Mutating a minibinder against an archaeal YutG/PgpA domain-containing protein

The starting design is a helical minibinder of 92 residues: SKELEKRLISLLKRAAELAQKIMKVDGDEEQFQRLLEEFDEVMDQILEVLAEMMNDDDPNEAVEEIAMVAQFIILLMMKPVRQKEAEREEQQ

Its target is an archaeal YutG/PgpA domain-containing protein, possibly just one domain of it: MKDIVEVLRDEGITVDDIVATALELYVPHPGVETREKADAVFRRELNIALSDPNLALLIYAGILLEERGRMKMLPNLRGEDYERDLTYLIADEVLGMSIAKYIGGYKGTFEYVRYDKAKPGILSRLGPFMDDVIGGLIGGVSSNMYTRAGFS

Backbone model:
């Protein structure tokens, strides 16, 4: 059985890509005063999050939606509209917000917005569902990094 | 806290006004860029207010709900602005 890390890698998204993207907007904080410490703590928290089957299924749902969108096979949506990120289509933001909240609560959703605004690293290159899925993951994990770094 | 909520609402209204103006710009590249810069600055100010609300030592579920709703609103405001920006870049 493939784990979600292997599934993400098959989609061209590595753990290293996720970490590099997160560290572009990392802010020095007690317990993560250096990039090296932030790298270590973020990876620890990322590994914890990706071990959760609920989160793995949410990420997988985004992967499937992205695949079907690229193939113009999403129900109730014109194929061209998928790539245009239309204002009435908010399913991707609901998914990203849900992922961030699941991982880190309202602090996770705050970080998700911060990353979504800047779209560093791979977030600027991912499709509509996956940029929100990975953005939500990074947001949630980053908030846990800050919250749990000072107590470990 | 009430002061932060009032400021948040004011900034959200300003962001919405700027987004509407951005959607209506036709051909005036200088105006478009000025509006984008102003919109980006207002978005940064909103994030600053949200960060301050989360640093409050008085946790309040109502404040958390307001913050999460605001977070979602600004995500949705950025979509049409980015779409417009991408379309104008494609024309160049």
């Amino acid at each position: 059985m493939k784990d979600i890390v292997e599934v993400l890698r098959d989609e061209g998204i590595t753990v290293d890509d996720i970490v590099a993207t997160a560290l572009e907007l990392y802010v020095p904080h007690p317990g993560v005063e250096t990039r090296e410490k932030a790298d270590a703590v973020f990876r620890r928290e990322l590994n914890i999050a990706l071990s959760d089957p609920n989160l793995a299924l949410l990420i997988y749902a985004g992967i499937l939606l992205e695949e079907r969108g690229r193939m113009k096979m999403l129900p109730n949506l014109r194929g061209e509209d998928y790539e245009r990120d239309l204002t009435y289509l908010i399913a991707d933001e609901v998914l990203g917000m849900s992922i961030a909240k699941y991982i880190g609560g309202y602090k996770g959703t705050f970080e998700y917005v911060r990353y979504d605004k800047a779209k560093p690293g791979i977030l600027s290159r991912l499709g509509p569902f996956m940029d929100d899925v990975i953005g939500g993951l990074i947001g949630g994990v980053s908030s846990n990094m800050y919250t749990r770094a000072g107590f470990s | 806290s009430k002061e932060l909520e009032k400021r948040l609402i004011s900034l959200l209204k300003r962001a919405a006004e700027l987004a509407q103006k951005i959607m209506k710009v036709d051909g005036d590249e200088e105006q478009f860029q000025r509006l984008l810069e102003e919109f980006d600055e207002v978005m940064d100010q909103i994030l600053e207010v949200l960060a301050e609300m989360m640093n409050d030592d008085d946790p309040n579920e109502a404040v958390e709900e307001i913050a999460m709703v605001a977070q979602f609103i600004i995500l949705l405001m950025m979509k049409p602005v980015r779409q417009k920006e991408a379309e104008r870049e494609e024309q160049q």

Nothing here is measured in a lab; every structure and every call on a mutation is a computed prediction.

The binder lays its second and third helices against a mostly helical site. From helix 2, Leu47, Leu50, Ala51 and Met54 gather around target Phe110, while Asp40 and Asp44 form salt bridges with target Lys117. Along helix 3, Glu64 and Met68 lean on target Tyr106, Gln71 hydrogen-bonds to target Thr109, and Phe72 covers target Glu93, Val94 and Met97. Farther on, binder Lys79 reaches into a cluster of acidic target side chains. Each trial builds on the running best, which at first is this design.

Trial 1. With Leu50Gln in place, predicted binding falls sharply. Leu50 on binder helix 2 rests against target Phe110, and with glutamine there the binder cannot be placed with confidence. A polar amide is probably a poor substitute for a hydrocarbon side chain beside that ring. The mutation is dropped.

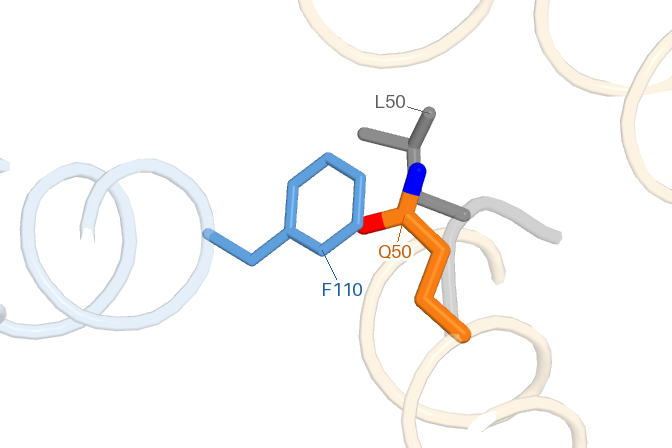
Leu50Gln beside target Phe110, with the old side chain in gray, the new one in orange and the target in blue. Dashes in these pictures mark polar contacts in a single prediction; the discussion ignores those that don't recur across predictions.

Trial 2. Asp40Glu+Phe72Leu is evaluated for its effect on binding, and the computed call is strongly unfavorable. Binder Asp40 normally pairs with target Lys117, and binder Phe72 spreads over target Glu93, Val94 and Met97. The variant has no reliable pose. A longer acid could misplace the salt bridge, and leucine covers less surface than phenylalanine, but the two effects cannot be separated. Neither mutation is kept.

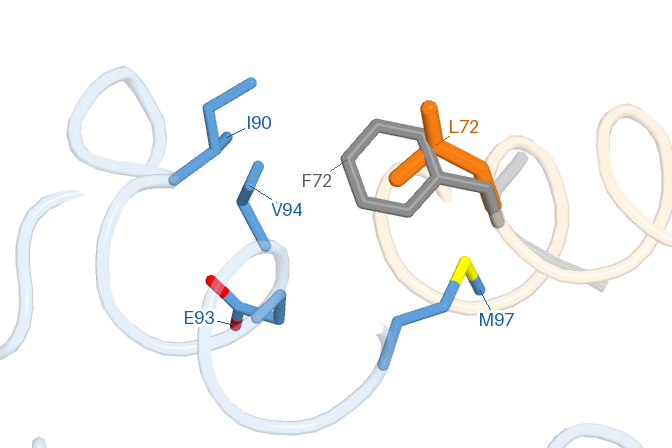
Phe72Leu with target Ile90, Glu93, Val94 and Met97.

Trial 3. Ala51Tyr+Ala67Ile on the binder: predicted binding is up against the running best. Position 51 on helix 2 touches target Phe110 before and after, and tyrosine plausibly gives that ring much more to lean on than a methyl group does. Position 67 on helix 3 makes no consistent target contact as either residue, though isoleucine might alter the binder's own packing. The gain belongs to the pair, and both are carried forward.

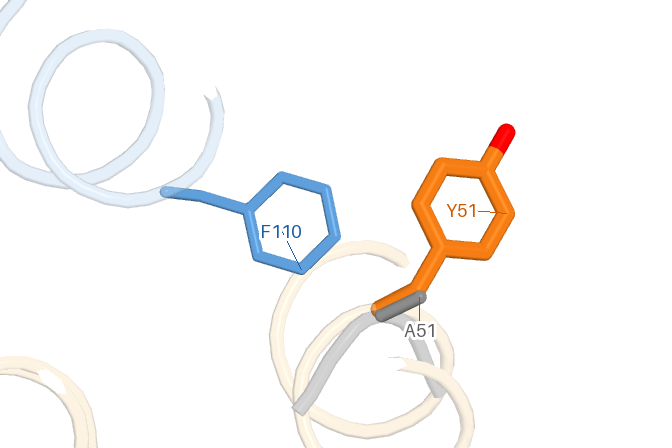
Ala51Tyr next to target Phe110.

Trial 4. Flagging Met68Trp: predicted to bind more loosely than the running best. Met68 on binder helix 3 lies against target Lys101 and Tyr106. Tryptophan keeps both and adds target Met97 and Thr109, while binder Leu75 also picks up target Met97. The added contacts do not explain the loss, though a rigid indole may fit less comfortably than flexible methionine. Met68 stays.

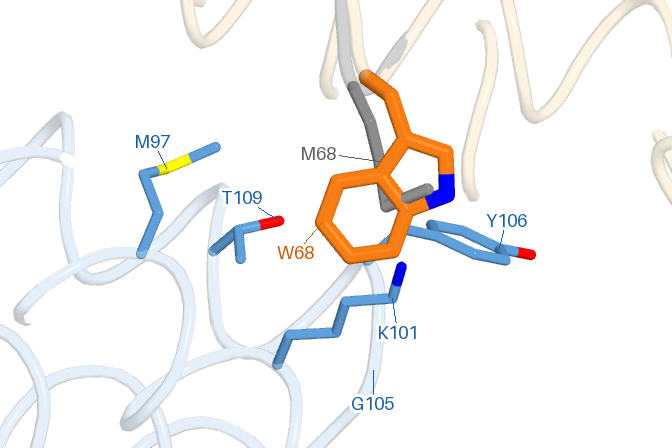
Met68Trp among target Met97, Lys101, Gly105, Tyr106 and Thr109.

Trial 5. Gln71Ser, compared with the running best, is predicted to enhance affinity for the target. Gln71, in binder helix 3, hydrogen-bonds to target Thr109 and the backbone of Tyr106, and also touches Phe110 and Val113. Serine keeps only a contact with target Thr109, but binder Ile67 now meets target Tyr106 and binder Met68 reaches target Thr109. The smaller residue seems to let its neighbors settle in, which may be worth more than the lost hydrogen bonds. Ser71 joins the running best.

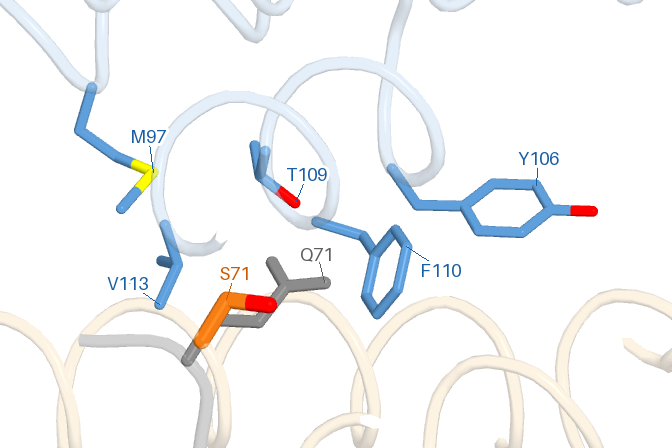
Gln71Ser with target Met97, Tyr106, Thr109, Phe110 and Val113.

Trial 6. With Lys13Asn+Leu50Met in place, modelled binding falls steeply. Binder Lys13, on helix 1, has no stable contact with the target, whereas binder Leu50 touches target Phe110. No trustworthy complex emerges for the variant. Asparagine is a poorer helix former than lysine, and methionine changes the shape offered to the ring, so this trial alone cannot assign the blame. Both are discarded.

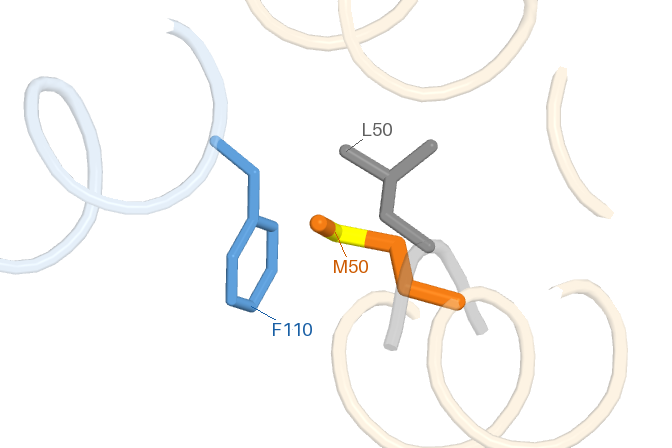
Leu50Met near target Phe110, with the variant laid onto the earlier design's pose.

Trial 7. Met68Ile is assessed for its effect on binding, and the prediction is very unfavorable. Binder Met68 by now spans target Lys101, Tyr106 and Thr109, and isoleucine leaves the binder's placement uncertain. Since tryptophan also loses, hydrophobicity alone appears insufficient here. The position probably needs a slim, unbranched chain that can bend between its neighbors, and methionine remains.

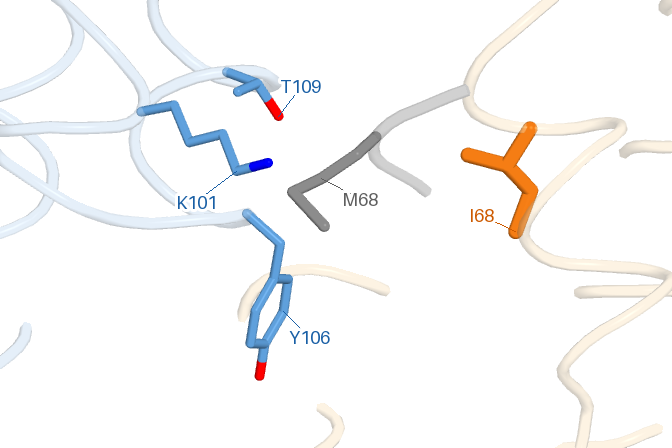
Met68Ile superimposed on the earlier design's pose, with target Lys101, Tyr106 and Thr109.

Trial 8. Pro59Leu on the binder: computed binding is up relative to the running best. Pro59, in the loop between binder helices 2 and 3, only grazes target Tyr106, while leucine makes proper contact with it. The likely benefit is extra nonpolar cover for the ring, although removing proline also frees the loop's backbone. Leu59 is carried forward.

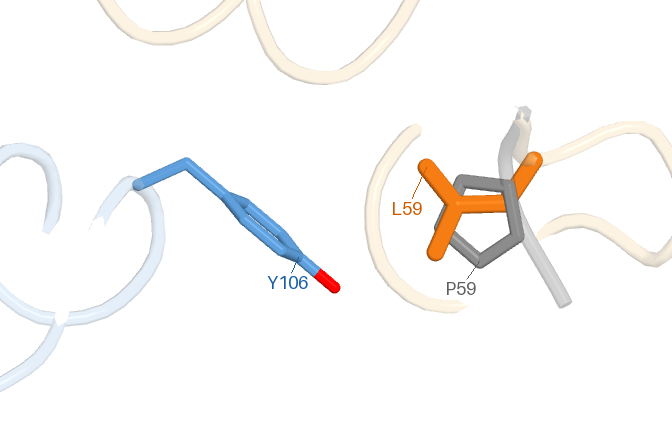
Pro59Leu beside target Tyr106.

Trial 9. Flagging Met54Ile: its predicted binding is probably indistinguishable from that of the running best. Both side chains, on binder helix 2, touch target Tyr106, Lys107 and Phe110. The swap that is so costly at binder position 68 is tolerated here, which suggests more room for branching. With nothing gained, Met54 stays.

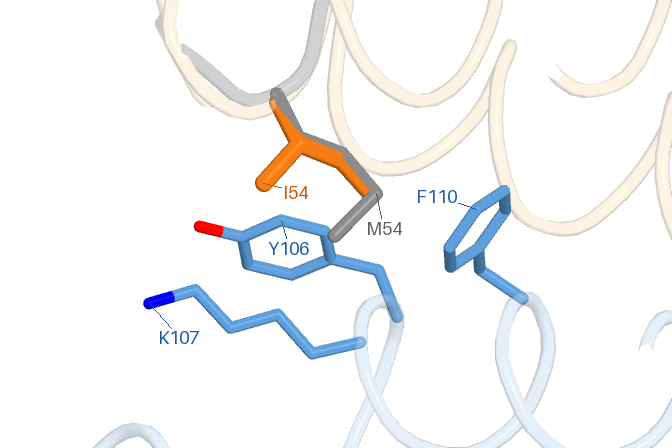
Met54Ile with target Tyr106, Lys107 and Phe110.

Trial 10. Glu64Lys, compared with the running best, is predicted to reduce affinity greatly. Glu64 on binder helix 3 lies against target Tyr106, and the lysine variant gives no dependable pose. There is no salt bridge to the target to lose, but target Lys101 and Lys107 belong to this part of the site and may make a positive charge unwelcome. The mutation is rejected.

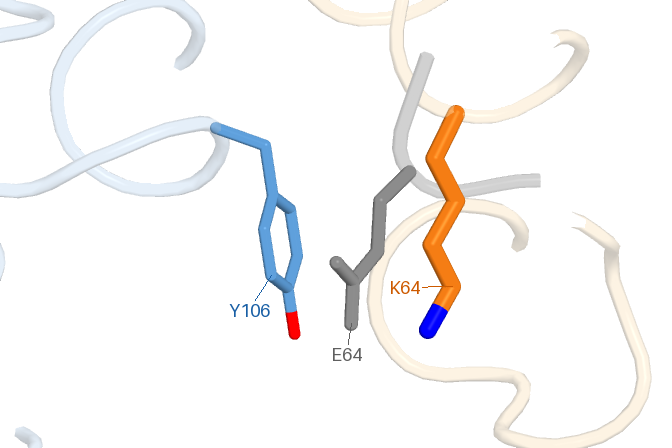
Glu64Lys overlaid on the earlier design's pose, next to target Tyr106.

Trial 11. With Met43Trp in place, expected binding falls. Met43 on binder helix 2 contacts target Lys117. Tryptophan keeps that contact and adds target Val113, but binder Met78 loses touch with the same lysine. The bulky ring may be disturbing the packing around it, so the running best keeps methionine.

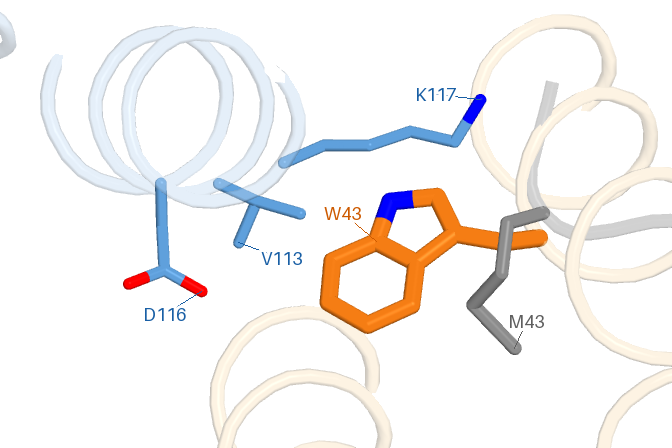
Met43Trp with target Val113, Asp116 and Lys117.

Trial 12. Met78Leu is evaluated for its effect on binding, and the computed call is neutral. From binder helix 3, either residue rests on target Lys117. A medium-sized nonpolar side chain seems enough to cover the lysine's hydrocarbon stem. The running best is unchanged.

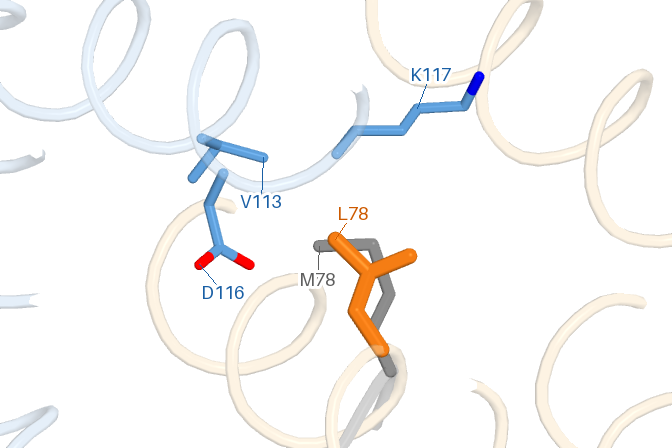
Met78Leu alongside target Val113, Asp116 and Lys117.

Trial 13. Glu64Asp on the binder: predicted binding is far down against the running best. Aspartate keeps the charge and still touches target Tyr106. Farther along helix 3, however, binder Leu75 and Leu76 both lose target Glu93, and Leu75 gains target Met97 and Val113. The shorter side chain, which also favors helices less, may shift how helix 3 sits. Glu64 is retained.

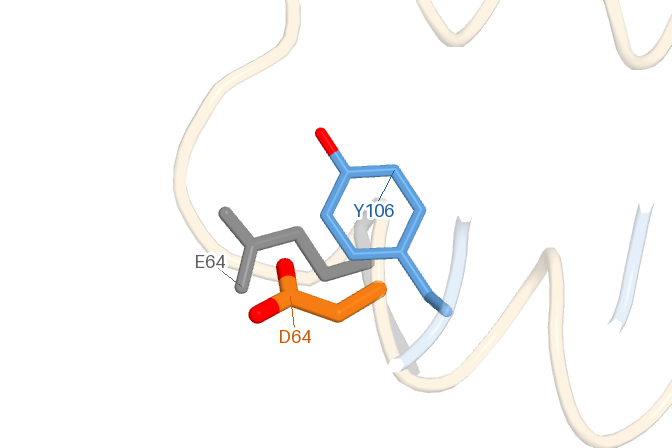
Glu64Asp next to target Tyr106.

Trial 14. Flagging Leu50Met, now alone: predicted to bind about as tightly as the running best. Methionine maintains the contact with target Phe110. Binder Ser71 gains a hydrogen bond to target Thr109, and binder Leu75 trades target Glu93 for Met97 and Val113, with no net benefit. This points to Lys13Asn, or the combination, as the trouble in trial 6, although the binder has since acquired Pro59Leu. Leu50 stays.

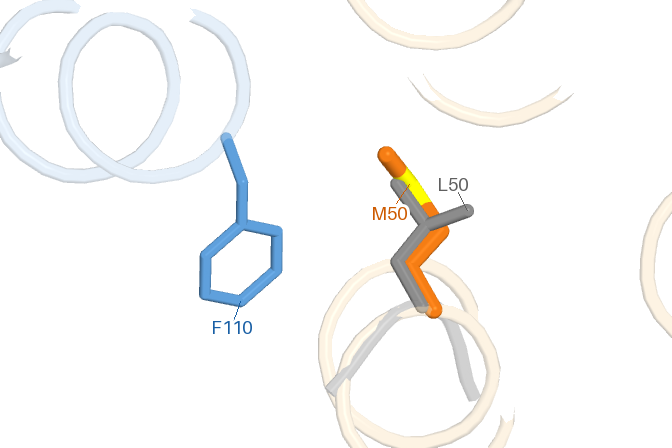
Leu50Met beside target Phe110.

Trial 15. Gln83Glu, compared with the running best, is predicted to preserve affinity. Gln83, late in binder helix 3, touches target Thr87 and hydrogen-bonds to its backbone. Glutamate gives that up and only brushes target Arg84, Asp85 and Leu86. This hydrogen bond at the edge of the site apparently contributes little. The mutation is not adopted.

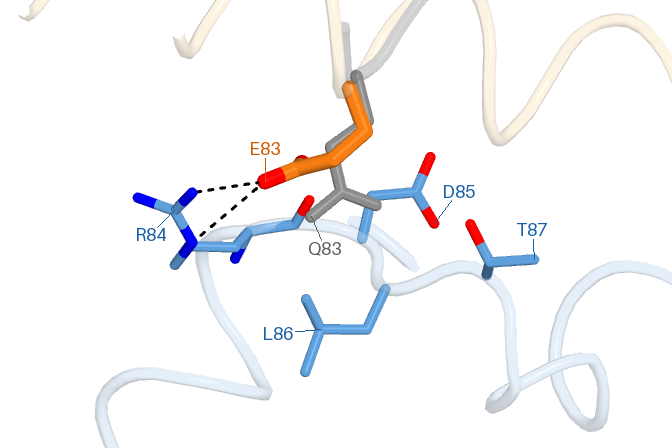
Gln83Glu with target Arg84, Asp85, Leu86 and Thr87.

Trial 16. With Glu64Gln in place, modelled binding stays level. Glutamine has glutamate's length without its charge, and it still lies against target Tyr106. Taken with the lysine and aspartate results, this suggests that binder position 64 needs about this reach and can do without a negative charge, while a shorter chain or a longer, positive one fits badly. Glutamate remains in the running best.

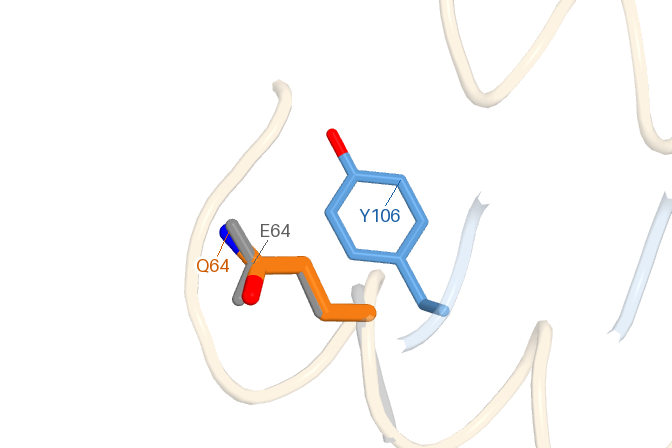
Glu64Gln beside target Tyr106.

Trial 17. Leu50Phe is assessed for its effect on binding, and the prediction is unfavorable. Phenylalanine still meets target Phe110, but binder Tyr51 no longer does, and binder Leu75 exchanges target Glu93 for Val113. A second ring may crowd out the neighboring tyrosine. With methionine tolerated and glutamine not, binder position 50 seems to prefer a nonpolar chain of moderate size. Leucine is kept.

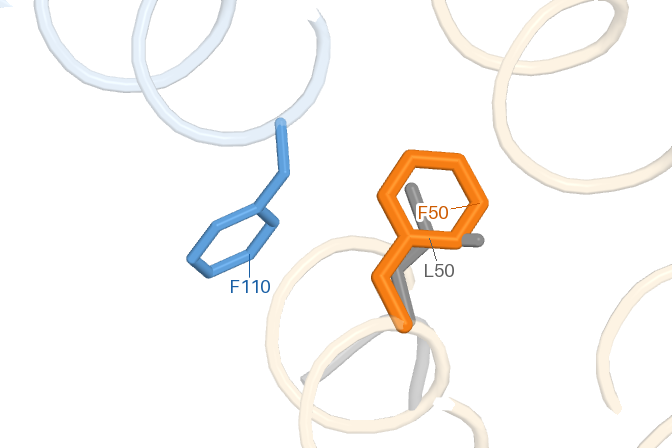
Leu50Phe next to target Phe110.

Trial 18. Ser71Asp+Lys79Pro on the binder: computed binding is down heavily against the running best. Binder Ser71 sits against target Thr109. Binder Lys79 forms salt bridges with target Asp85, Asp92 and Glu93 and a hydrogen bond to the backbone of target Leu89. The variant cannot be positioned reliably. Proline cannot make lysine's bonds and could kink helix 3, while aspartate may bury a charge in a tight spot. Either could account for the loss, and neither is kept.

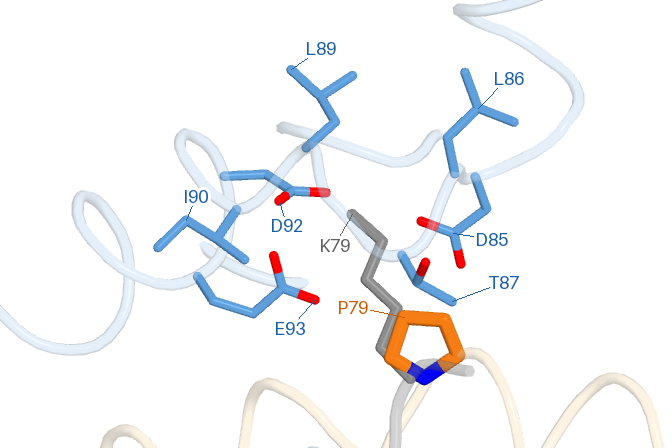
Lys79Pro with target Asp85, Leu86, Thr87, Leu89, Ile90, Asp92 and Glu93.

The best design overall carries Ala51Tyr+Pro59Leu+Ala67Ile+Gln71Ser. Its interface is modelled with confidence, and it is predicted to bind far better than the starting design. Its sequence is: SKELEKRLISLLKRAAELAQKIMKVDGDEEQFQRLLEEFDEVMDQILEVLYEMMNDDDLNEAVEEIIMVASFIILLMMKPVRQKEAEREEQQ

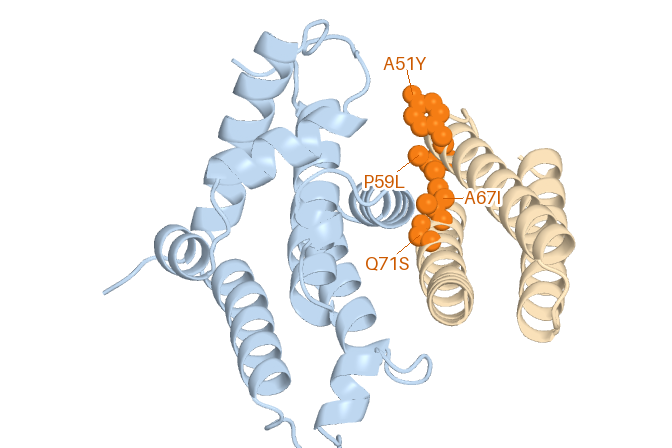
The whole final complex, with the target in pale blue, the binder in pale orange and the side chains from Ala51Tyr+Pro59Leu+Ala67Ile+Gln71Ser as orange spheres.

For this target, the predictions favor well-fitted cover for its Phe110 and Tyr106 rings. Around target Phe110, that means binder Leu47, leucine or methionine at 50, methionine or isoleucine at 54, and Tyr51, whose benefit is seen only together with Ile67. Around target Tyr106, it means leucine at binder position 59, glutamate or glutamine at 64, and flexible methionine at 68. A small serine at 71 appears to let Ile67 and Met68 engage more fully.

The favored design also keeps its main charged pairs, though none is tested in isolation: binder Asp40 and Asp44 with target Lys117, binder Arg82 with target Asp116, and binder Lys79 in the target's acidic cluster. Binder Phe72 stays over target Val94 and Met97. There is some freedom at binder position 78, which accepts leucine, and at 83, which accepts glutamate.

On the binder, the predictions argue against aromatic bulk at 43, 50 or 68, a polar amide at 50, branching at 68, and aspartate or lysine at 64. They favor side chains sized to the available space, even over larger ones that touch more of the target.